# Step by step along the bL21 strands: a two-helix minibinder

A single lysine stands out at this site, the only charged side chain among strand residues that are otherwise mostly apolar. The target is the large ribosomal subunit protein bL21 from unclassified Candidatus Saccharibacteria, a component of the bacterial ribosome. All structures here were modelled, and each effect was worked out by comparing a prediction model's interface scores; nothing was measured.

Target sequence: MADKTTKKAVIATGGKQYLVSEGETLLVELLTPAKDASFEALMVIDGDNVTVGAPIVEGVKVTADITEQVVKADKITAIRYKAKKRVHKTKGHRQRHTQIKITKIS

Starting binder, 67 residues: GREEREIRKIVNAIERILETDPSKRVLSNIQRILYFLLHIAIEGDFEEGILRIKDLLIRVKIMIANQ

The lysine is the target's Lys8. Near it lie the target's Met43, Ile45, Val50 and Val52, then a loop through Gly53, Ala54 and Pro55, and elsewhere a patch of Val10, Gln17, Tyr18 and Leu19. The binder met this surface with its first two helices. Each step below changed the parent sequence, meaning the best design so far.

## Helix 1 over the strands

The first step was Glu6→Gln. On the binder's helix 1, Glu6 packed against the target's Lys8. Scoring of Glu6→Gln against the target placed it about level with the parent sequence, a predicted tie, and the parent was kept. Gln6 still packed on Lys8, which suggests that the negative charge contributed little here.

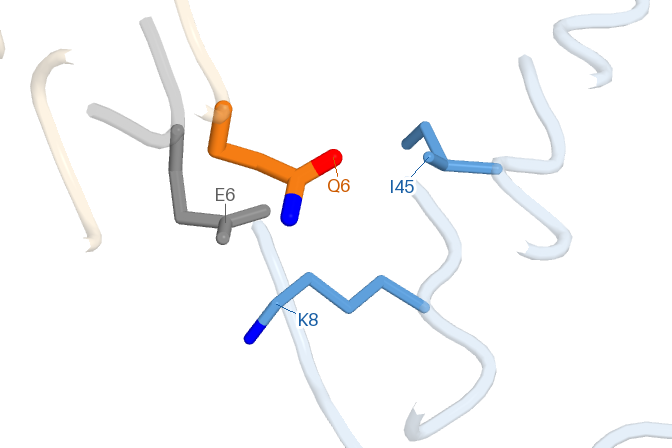
Glu6→Gln near the target's Lys8 and Ile45, with the old side chain in gray, the new one in orange and the target's residues in blue. Dashes in these pictures mark polar contacts in a single prediction; the text goes by what most predictions agree on, which may be fewer bonds.

The next step was Ile10→Arg. Ile10, one helical turn on, sat against the target's Met43 and Ile45. Against the target, the Arg10 variant was predicted to perform far worse than the parent sequence, which stayed in place. The model gave no trustworthy placement, so contacts cannot explain the result; a charged side chain probably suits these two apolar neighbours poorly.

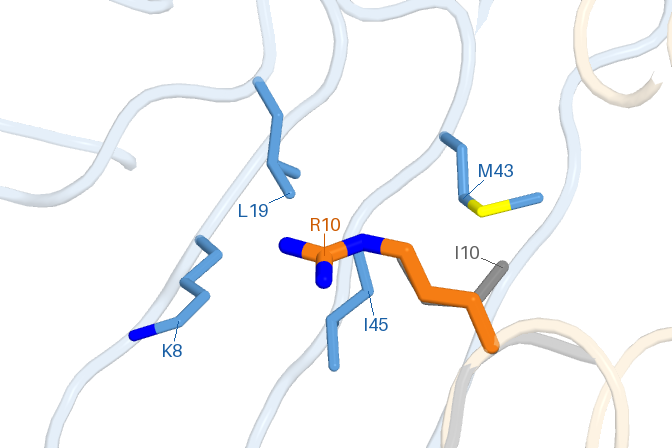
Ile10→Arg, laid onto the earlier design's pose, near the target's Lys8, Leu19, Met43 and Ile45.

Ile17→Thr came third. Ile17, further along helix 1, packed on the target's Val52. On the matter of Ile17→Thr, predicted binding suffered, and the change was dropped. Thr17 had no steady contact with the target, and the binder's Arg25 lost its hydrogen bond to the backbone of Ala54. Threonine is smaller and more polar, which likely cost apolar contact.

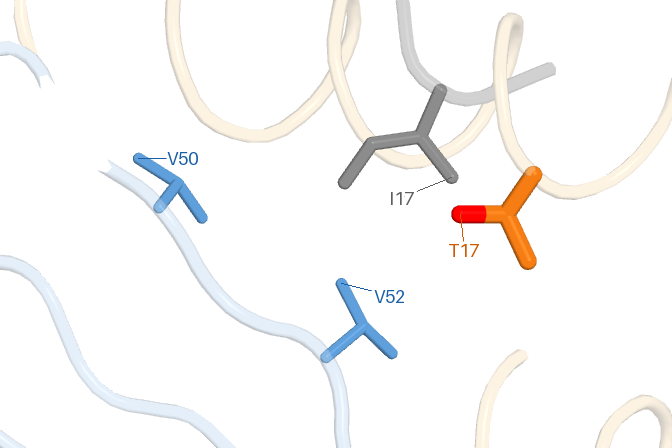
Ile17→Thr near the target's Val50 and Val52.

## Helix 2 beside Val52 and the loop

Attention moved to helix 2 with Val26→Lys. Val26 made only marginal contact with the target's Val52, Gly53 and Ala54. In silico, the Lys26 variant's affinity improved greatly over the parent sequence, and it became the new parent. Lys26 packed on Val52 and Ala54, while the binder's Lys9 gained contact with Val50 and its Arg32 with Gln17. The longer side chain probably covers more of the target than valine could.

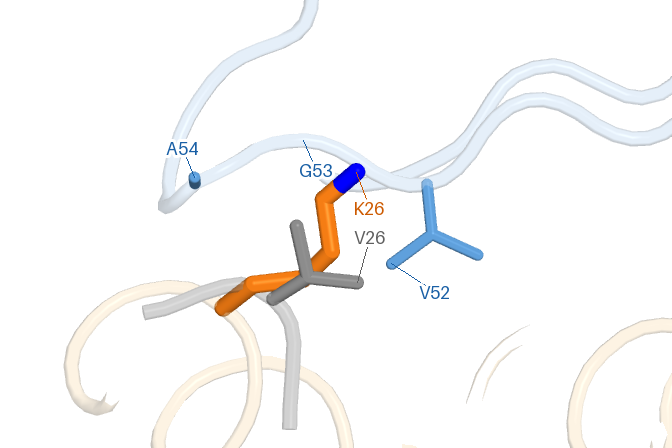
Val26→Lys near the target's Val52, Gly53 and Ala54.

The following step paired Glu6→Asn with Asn29→Tyr. Glu6 packed on the target's Lys8; Asn29, on helix 2, packed on Pro55 and hydrogen-bonded to the backbone of Leu42, Gly53 and Pro55. Scoring of the pair against the target placed it far below the parent sequence, by prediction, and neither change was carried forward. With no dependable pose for either new residue, the contacts offer no explanation, and the pair does not show which change did the harm.

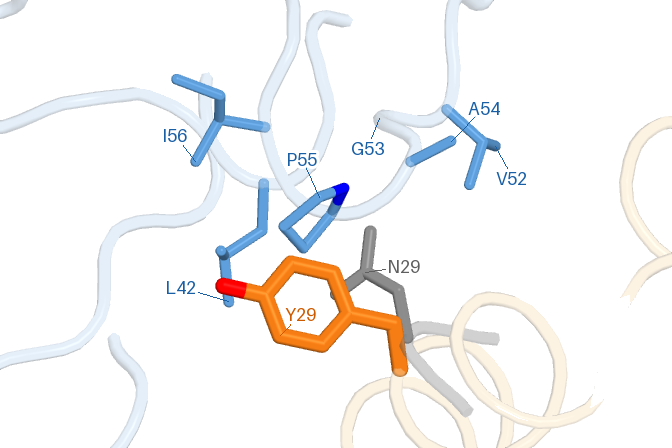
Asn29→Tyr near the target's Leu42, Val52, Gly53, Ala54, Pro55 and Ile56.

Another pair followed, Asn29→Val with Arg32→Val. Asn29 made the contacts just described, and Arg32 packed on the target's Gln17 and Leu42. Against the target, the double variant was predicted to perform far worse than the parent sequence, which was retained. The binder shifted on the surface. Val29 touched Ala54 and Pro55, and Val32 touched Val10, Leu42 and Met43, but the hydrogen bonds from position 29 were gone. Valine's side chain cannot form them, a likely part of the loss, though the two changes cannot be separated.

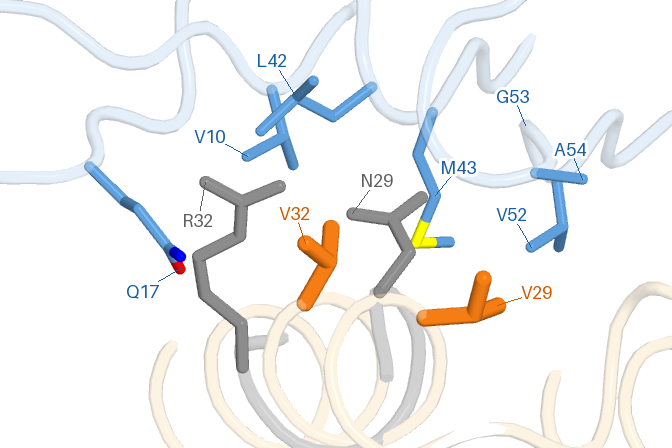
Asn29→Val and Arg32→Val near the target's Val10, Gln17, Leu42, Met43, Val52, Gly53 and Ala54.

## Lys9, Ile33 and Arg25

Lys9→Phe returned to helix 1. Lys9 packed on the target's Val50 and hydrogen-bonded to the backbone of Gly47. On the matter of Lys9→Phe, predicted binding suffered, and Lys9 was kept. Phe9 packed on Asp48 and Val50, and the binder's Glu6 gained a salt bridge with Lys8, yet Lys26 lost Ala54 and Arg32 lost Gln17. Phenylalanine's side chain cannot replace the lost hydrogen bond, which may explain the drop.

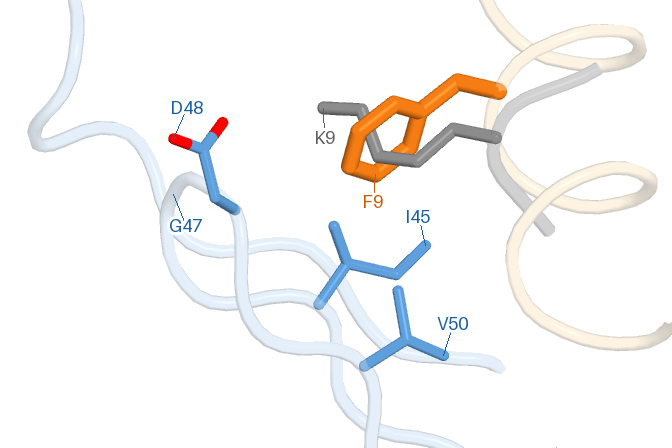
Lys9→Phe near the target's Ile45, Gly47, Asp48 and Val50.

Ile33→Val was a much smaller change. Ile33, on helix 2, packed on the target's Leu42 and Met43. In silico, the Val33 variant's affinity declined sharply relative to the parent sequence, and the change was not kept. Val33 held Met43 but lost Leu42; Lys9 also lost Val50, and Arg32 lost Gln17. Valine's smaller side chain probably left the apolar surface less well covered.

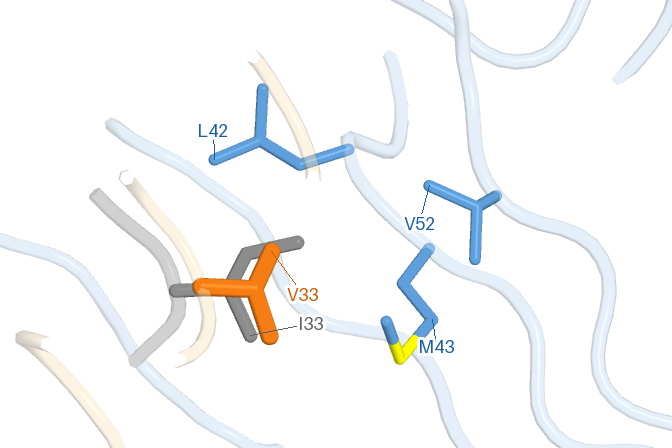
Ile33→Val near the target's Leu42, Met43 and Val52.

Arg25→Tyr tested the start of helix 2. Arg25 packed on the target's Ala54 and hydrogen-bonded to its backbone. Scoring of Arg25→Tyr against the target placed it far below the parent sequence, by prediction, so Arg25 remained. Tyr25 packed on Val52 instead. The Ala54 hydrogen bond disappeared, as did Lys26's contact with Ala54, Lys9's with Val50 and Asn29's hydrogen bond to Leu42. The aromatic ring seemingly could not stand in for arginine's long, charged chain.

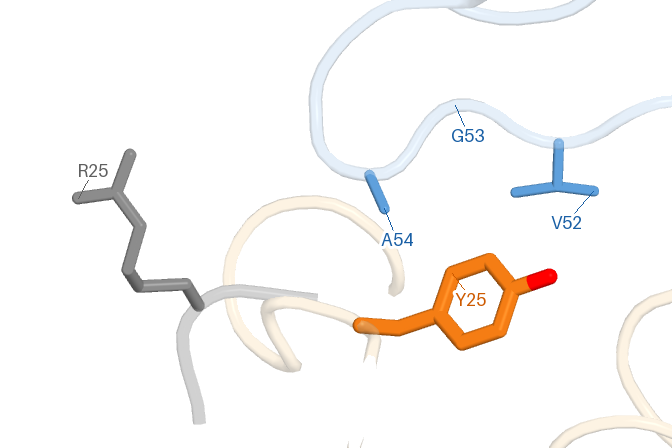
Arg25→Tyr, with the old binder laid onto the new pose, near the target's Val52, Gly53 and Ala54.

## Ile14, position 29 and position 36

Ile14→Phe concerned a helix 1 residue with no steady contact with the target. Against the target, the Phe14 variant was predicted to perform better than the parent sequence, and it became the new parent. Phe14 packed on the target's Met43 and Val52. A larger apolar side chain probably fills space there that isoleucine left open.

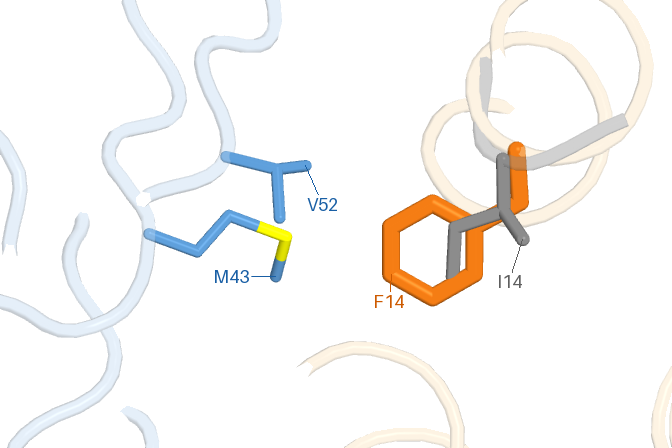
Ile14→Phe near the target's Met43 and Val52.

Asn29→Tyr was then tried alone. Asn29 still packed on the target's Pro55 and hydrogen-bonded to the backbone of Leu42, Gly53 and Pro55. On the matter of Asn29→Tyr, predicted binding suffered badly, and Asn29 stayed. Again no reliable pose emerged, so the contacts do not show why; tyrosine's bulk is a plausible cause. On its own, then, this change was enough to bring a large predicted loss.

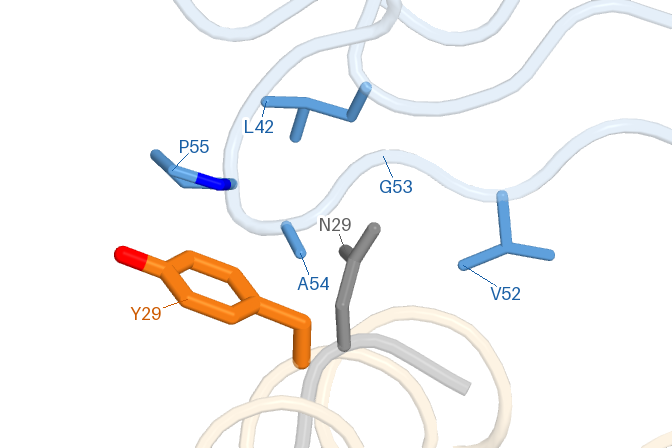
Asn29→Tyr near the target's Leu42, Val52, Gly53, Ala54 and Pro55.

Phe36→Ile came next. Phe36, on helix 2, covered the target's Val10, Gln17, Tyr18 and Leu19. In silico, the Ile36 variant's affinity declined greatly relative to the parent sequence, which was kept. Ile36 touched only Gln17, and the binder's Arg32 and Ile33 both lost Leu42. The likely cause is lost apolar contact.

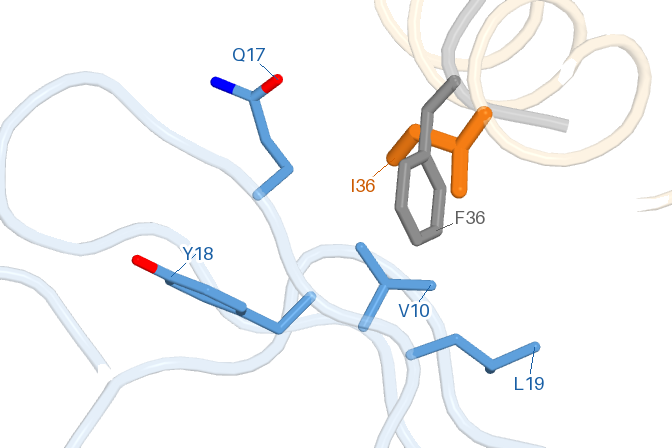
Phe36→Ile near the target's Val10, Gln17, Tyr18 and Leu19.

Asn29→Ser put a smaller polar residue at position 29, in place of the same Pro55 packing and three backbone hydrogen bonds. Scoring of Asn29→Ser against the target placed it about level with the parent sequence, a predicted tie, and the parent was unchanged. Ser29 kept Pro55 and the hydrogen bond to Gly53's backbone, while Arg25 no longer packed on Ala54. One retained hydrogen bond may be enough here.

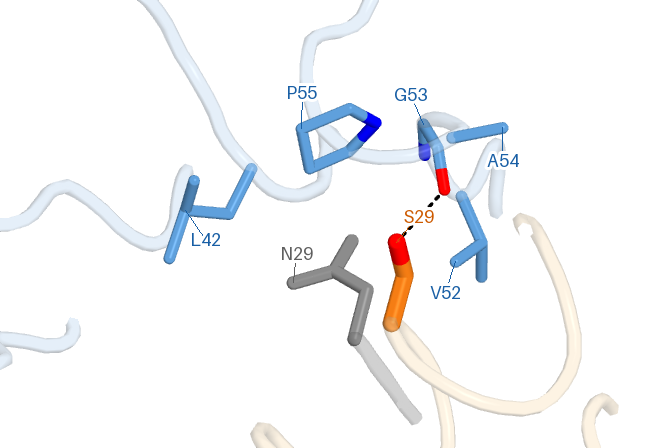
Asn29→Ser near the target's Leu42, Val52, Gly53, Ala54 and Pro55.

The next step joined Asn29→Thr and Phe36→Leu. Asn29 had its loop contacts, and Phe36 its four-residue patch. Against the target, the double variant was predicted to perform better than the parent sequence, and both changes were carried forward. Thr29 packed on Val52, Gly53 and Pro55 and hydrogen-bonded to Gly53's backbone. Leu36 kept all four of phenylalanine's contacts, while the binder's Ile33 gained Val10 and its Ile40 gained Leu19. Arg32 lost Gln17 and Leu42. The gain may reflect the added apolar contact, but it belongs to the pair.

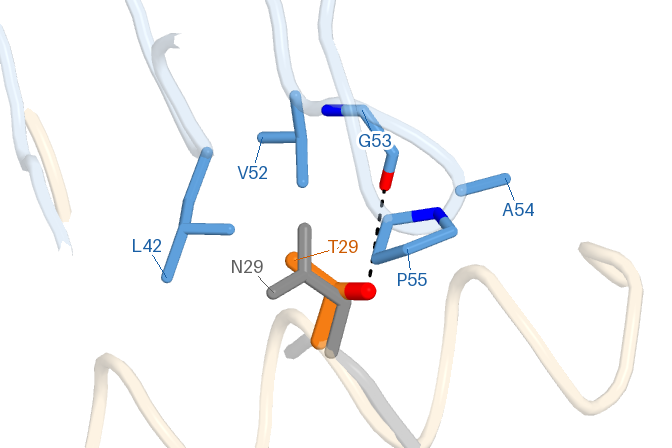
Asn29→Thr near the target's Leu42, Val52, Gly53, Ala54 and Pro55.

## Arg25 again, then Ala13, Ile30 and position 36

Arg25→Trp revisited the residue that packed on the target's Ala54 and hydrogen-bonded to its backbone. On the matter of Arg25→Trp, predicted binding suffered severely, and Arg25 was retained. Trp25 packed on Val52 and Ala54 and hydrogen-bonded to Val52's backbone, but Lys26 lost both of those residues and Thr29 lost Val52. The bulky ring may have displaced its neighbours.

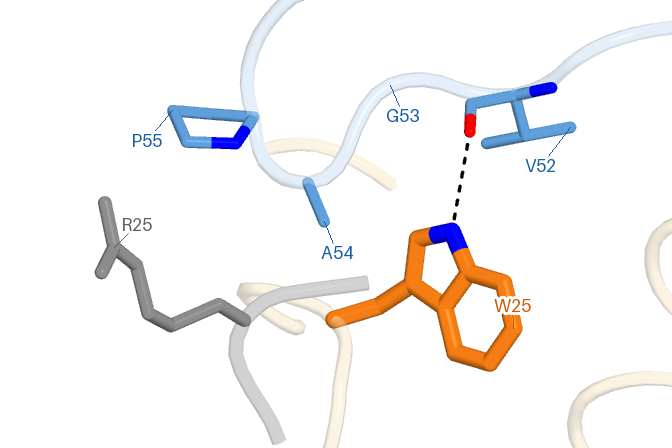
Arg25→Trp near the target's Val52, Gly53, Ala54 and Pro55.

Ala13→Val enlarged a helix 1 residue that packed on the target's Val50. In silico, the Val13 variant's affinity was about on par with the parent sequence, which stayed. Val13 kept Val50, while Thr29 lost Val52. Both residues are small and apolar, which fits the near-equal result.

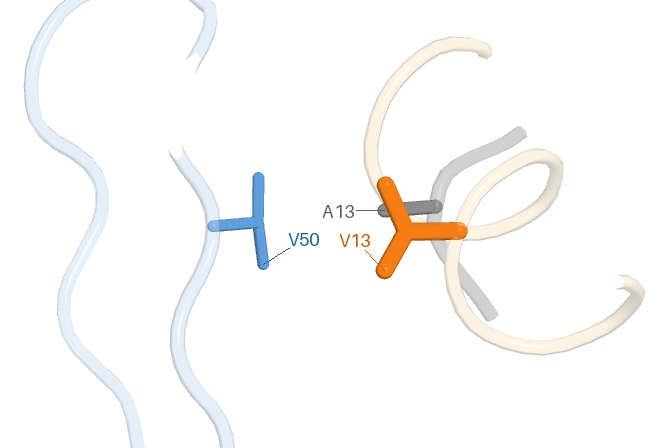
Ala13→Val near the target's Val50.

Ile30→Met changed a helix 2 residue that only grazed the target's Val52. Scoring of Ile30→Met against the target placed it about level with the parent sequence, again a predicted tie, and Ile30 was kept. Met30 made the same slight contact, in keeping with the exchange of one apolar side chain for another.

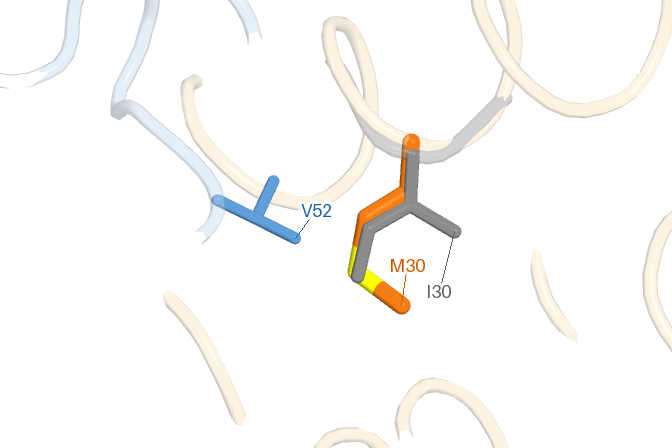
Ile30→Met near the target's Val52.

Leu36→Glu altered the residue covering the target's Val10, Gln17, Tyr18 and Leu19. Against the target, the Glu36 variant was predicted to perform worse than the parent sequence, and Leu36 remained. Only the Gln17 contact survived. A negative charge probably fits poorly beside the apolar Val10 and Leu19.

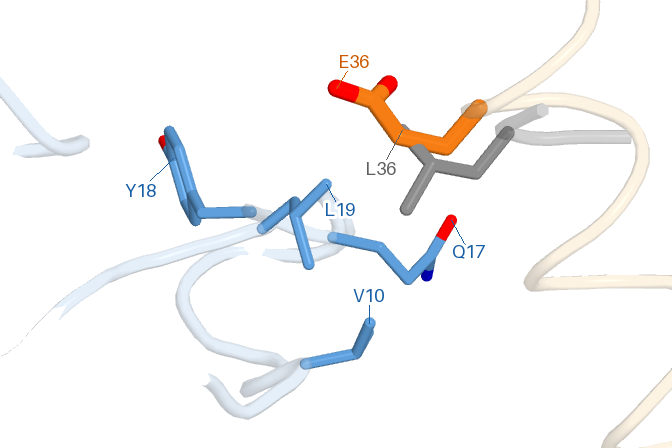
Leu36→Glu near the target's Val10, Gln17, Tyr18 and Leu19.

The overall best was therefore the parent sequence carrying Ile14→Phe, Val26→Lys, Asn29→Thr and Phe36→Leu, predicted to bind far better than the starting design.

Final binder: GREEREIRKIVNAFERILETDPSKRKLSTIQRILYLLLHIAIEGDFEEGILRIKDLLIRVKIMIANQ

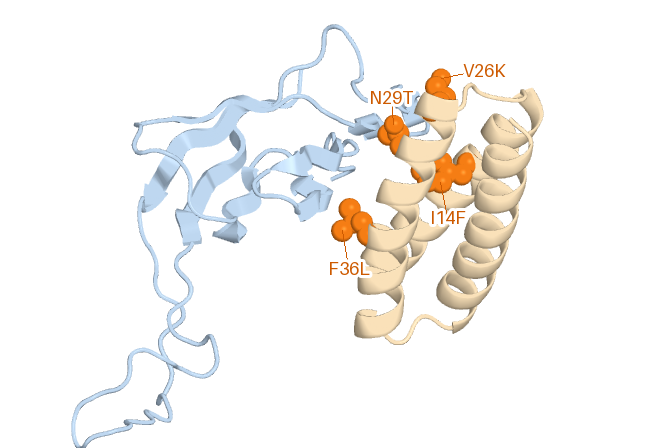
The whole final complex, with the target in pale blue, the binder in pale orange and the side chains that differ from the start as orange spheres.

## What the site asks for

For the target's strands, the predictions favor apolar side chains on the binder: isoleucine at 10, 17 and 33, and phenylalanine at 14. Arginine at 10, threonine at 17 and even valine at 33 were all predicted to cost binding. Positions 13 and 30 tolerated a change of apolar residue, and position 6 tolerated loss of its charge.

Around the loop, they favor long basic side chains: Lys9 reaching Gly47, Arg25 reaching Ala54, and Lys26 lying over Val52 and Ala54. Aromatic residues are best avoided at 9 and 25. Position 29 wants something small and polar that can hydrogen-bond to Gly53's backbone. Asparagine and serine were predicted to be about equal, threonine did well alongside Leu36, and tyrosine is one to avoid. Valine failed there only in company with a change at 32, so its own effect is unknown.

At the Tyr18 end, position 36 should cover Val10, Gln17, Tyr18 and Leu19 together. Phenylalanine and leucine did so; isoleucine and glutamate kept only Gln17 and were predicted to be worse. Isoleucine is as large as leucine, so size alone does not decide this position. Whether leucine truly beats phenylalanine remains open, because it was tried only together with Thr29.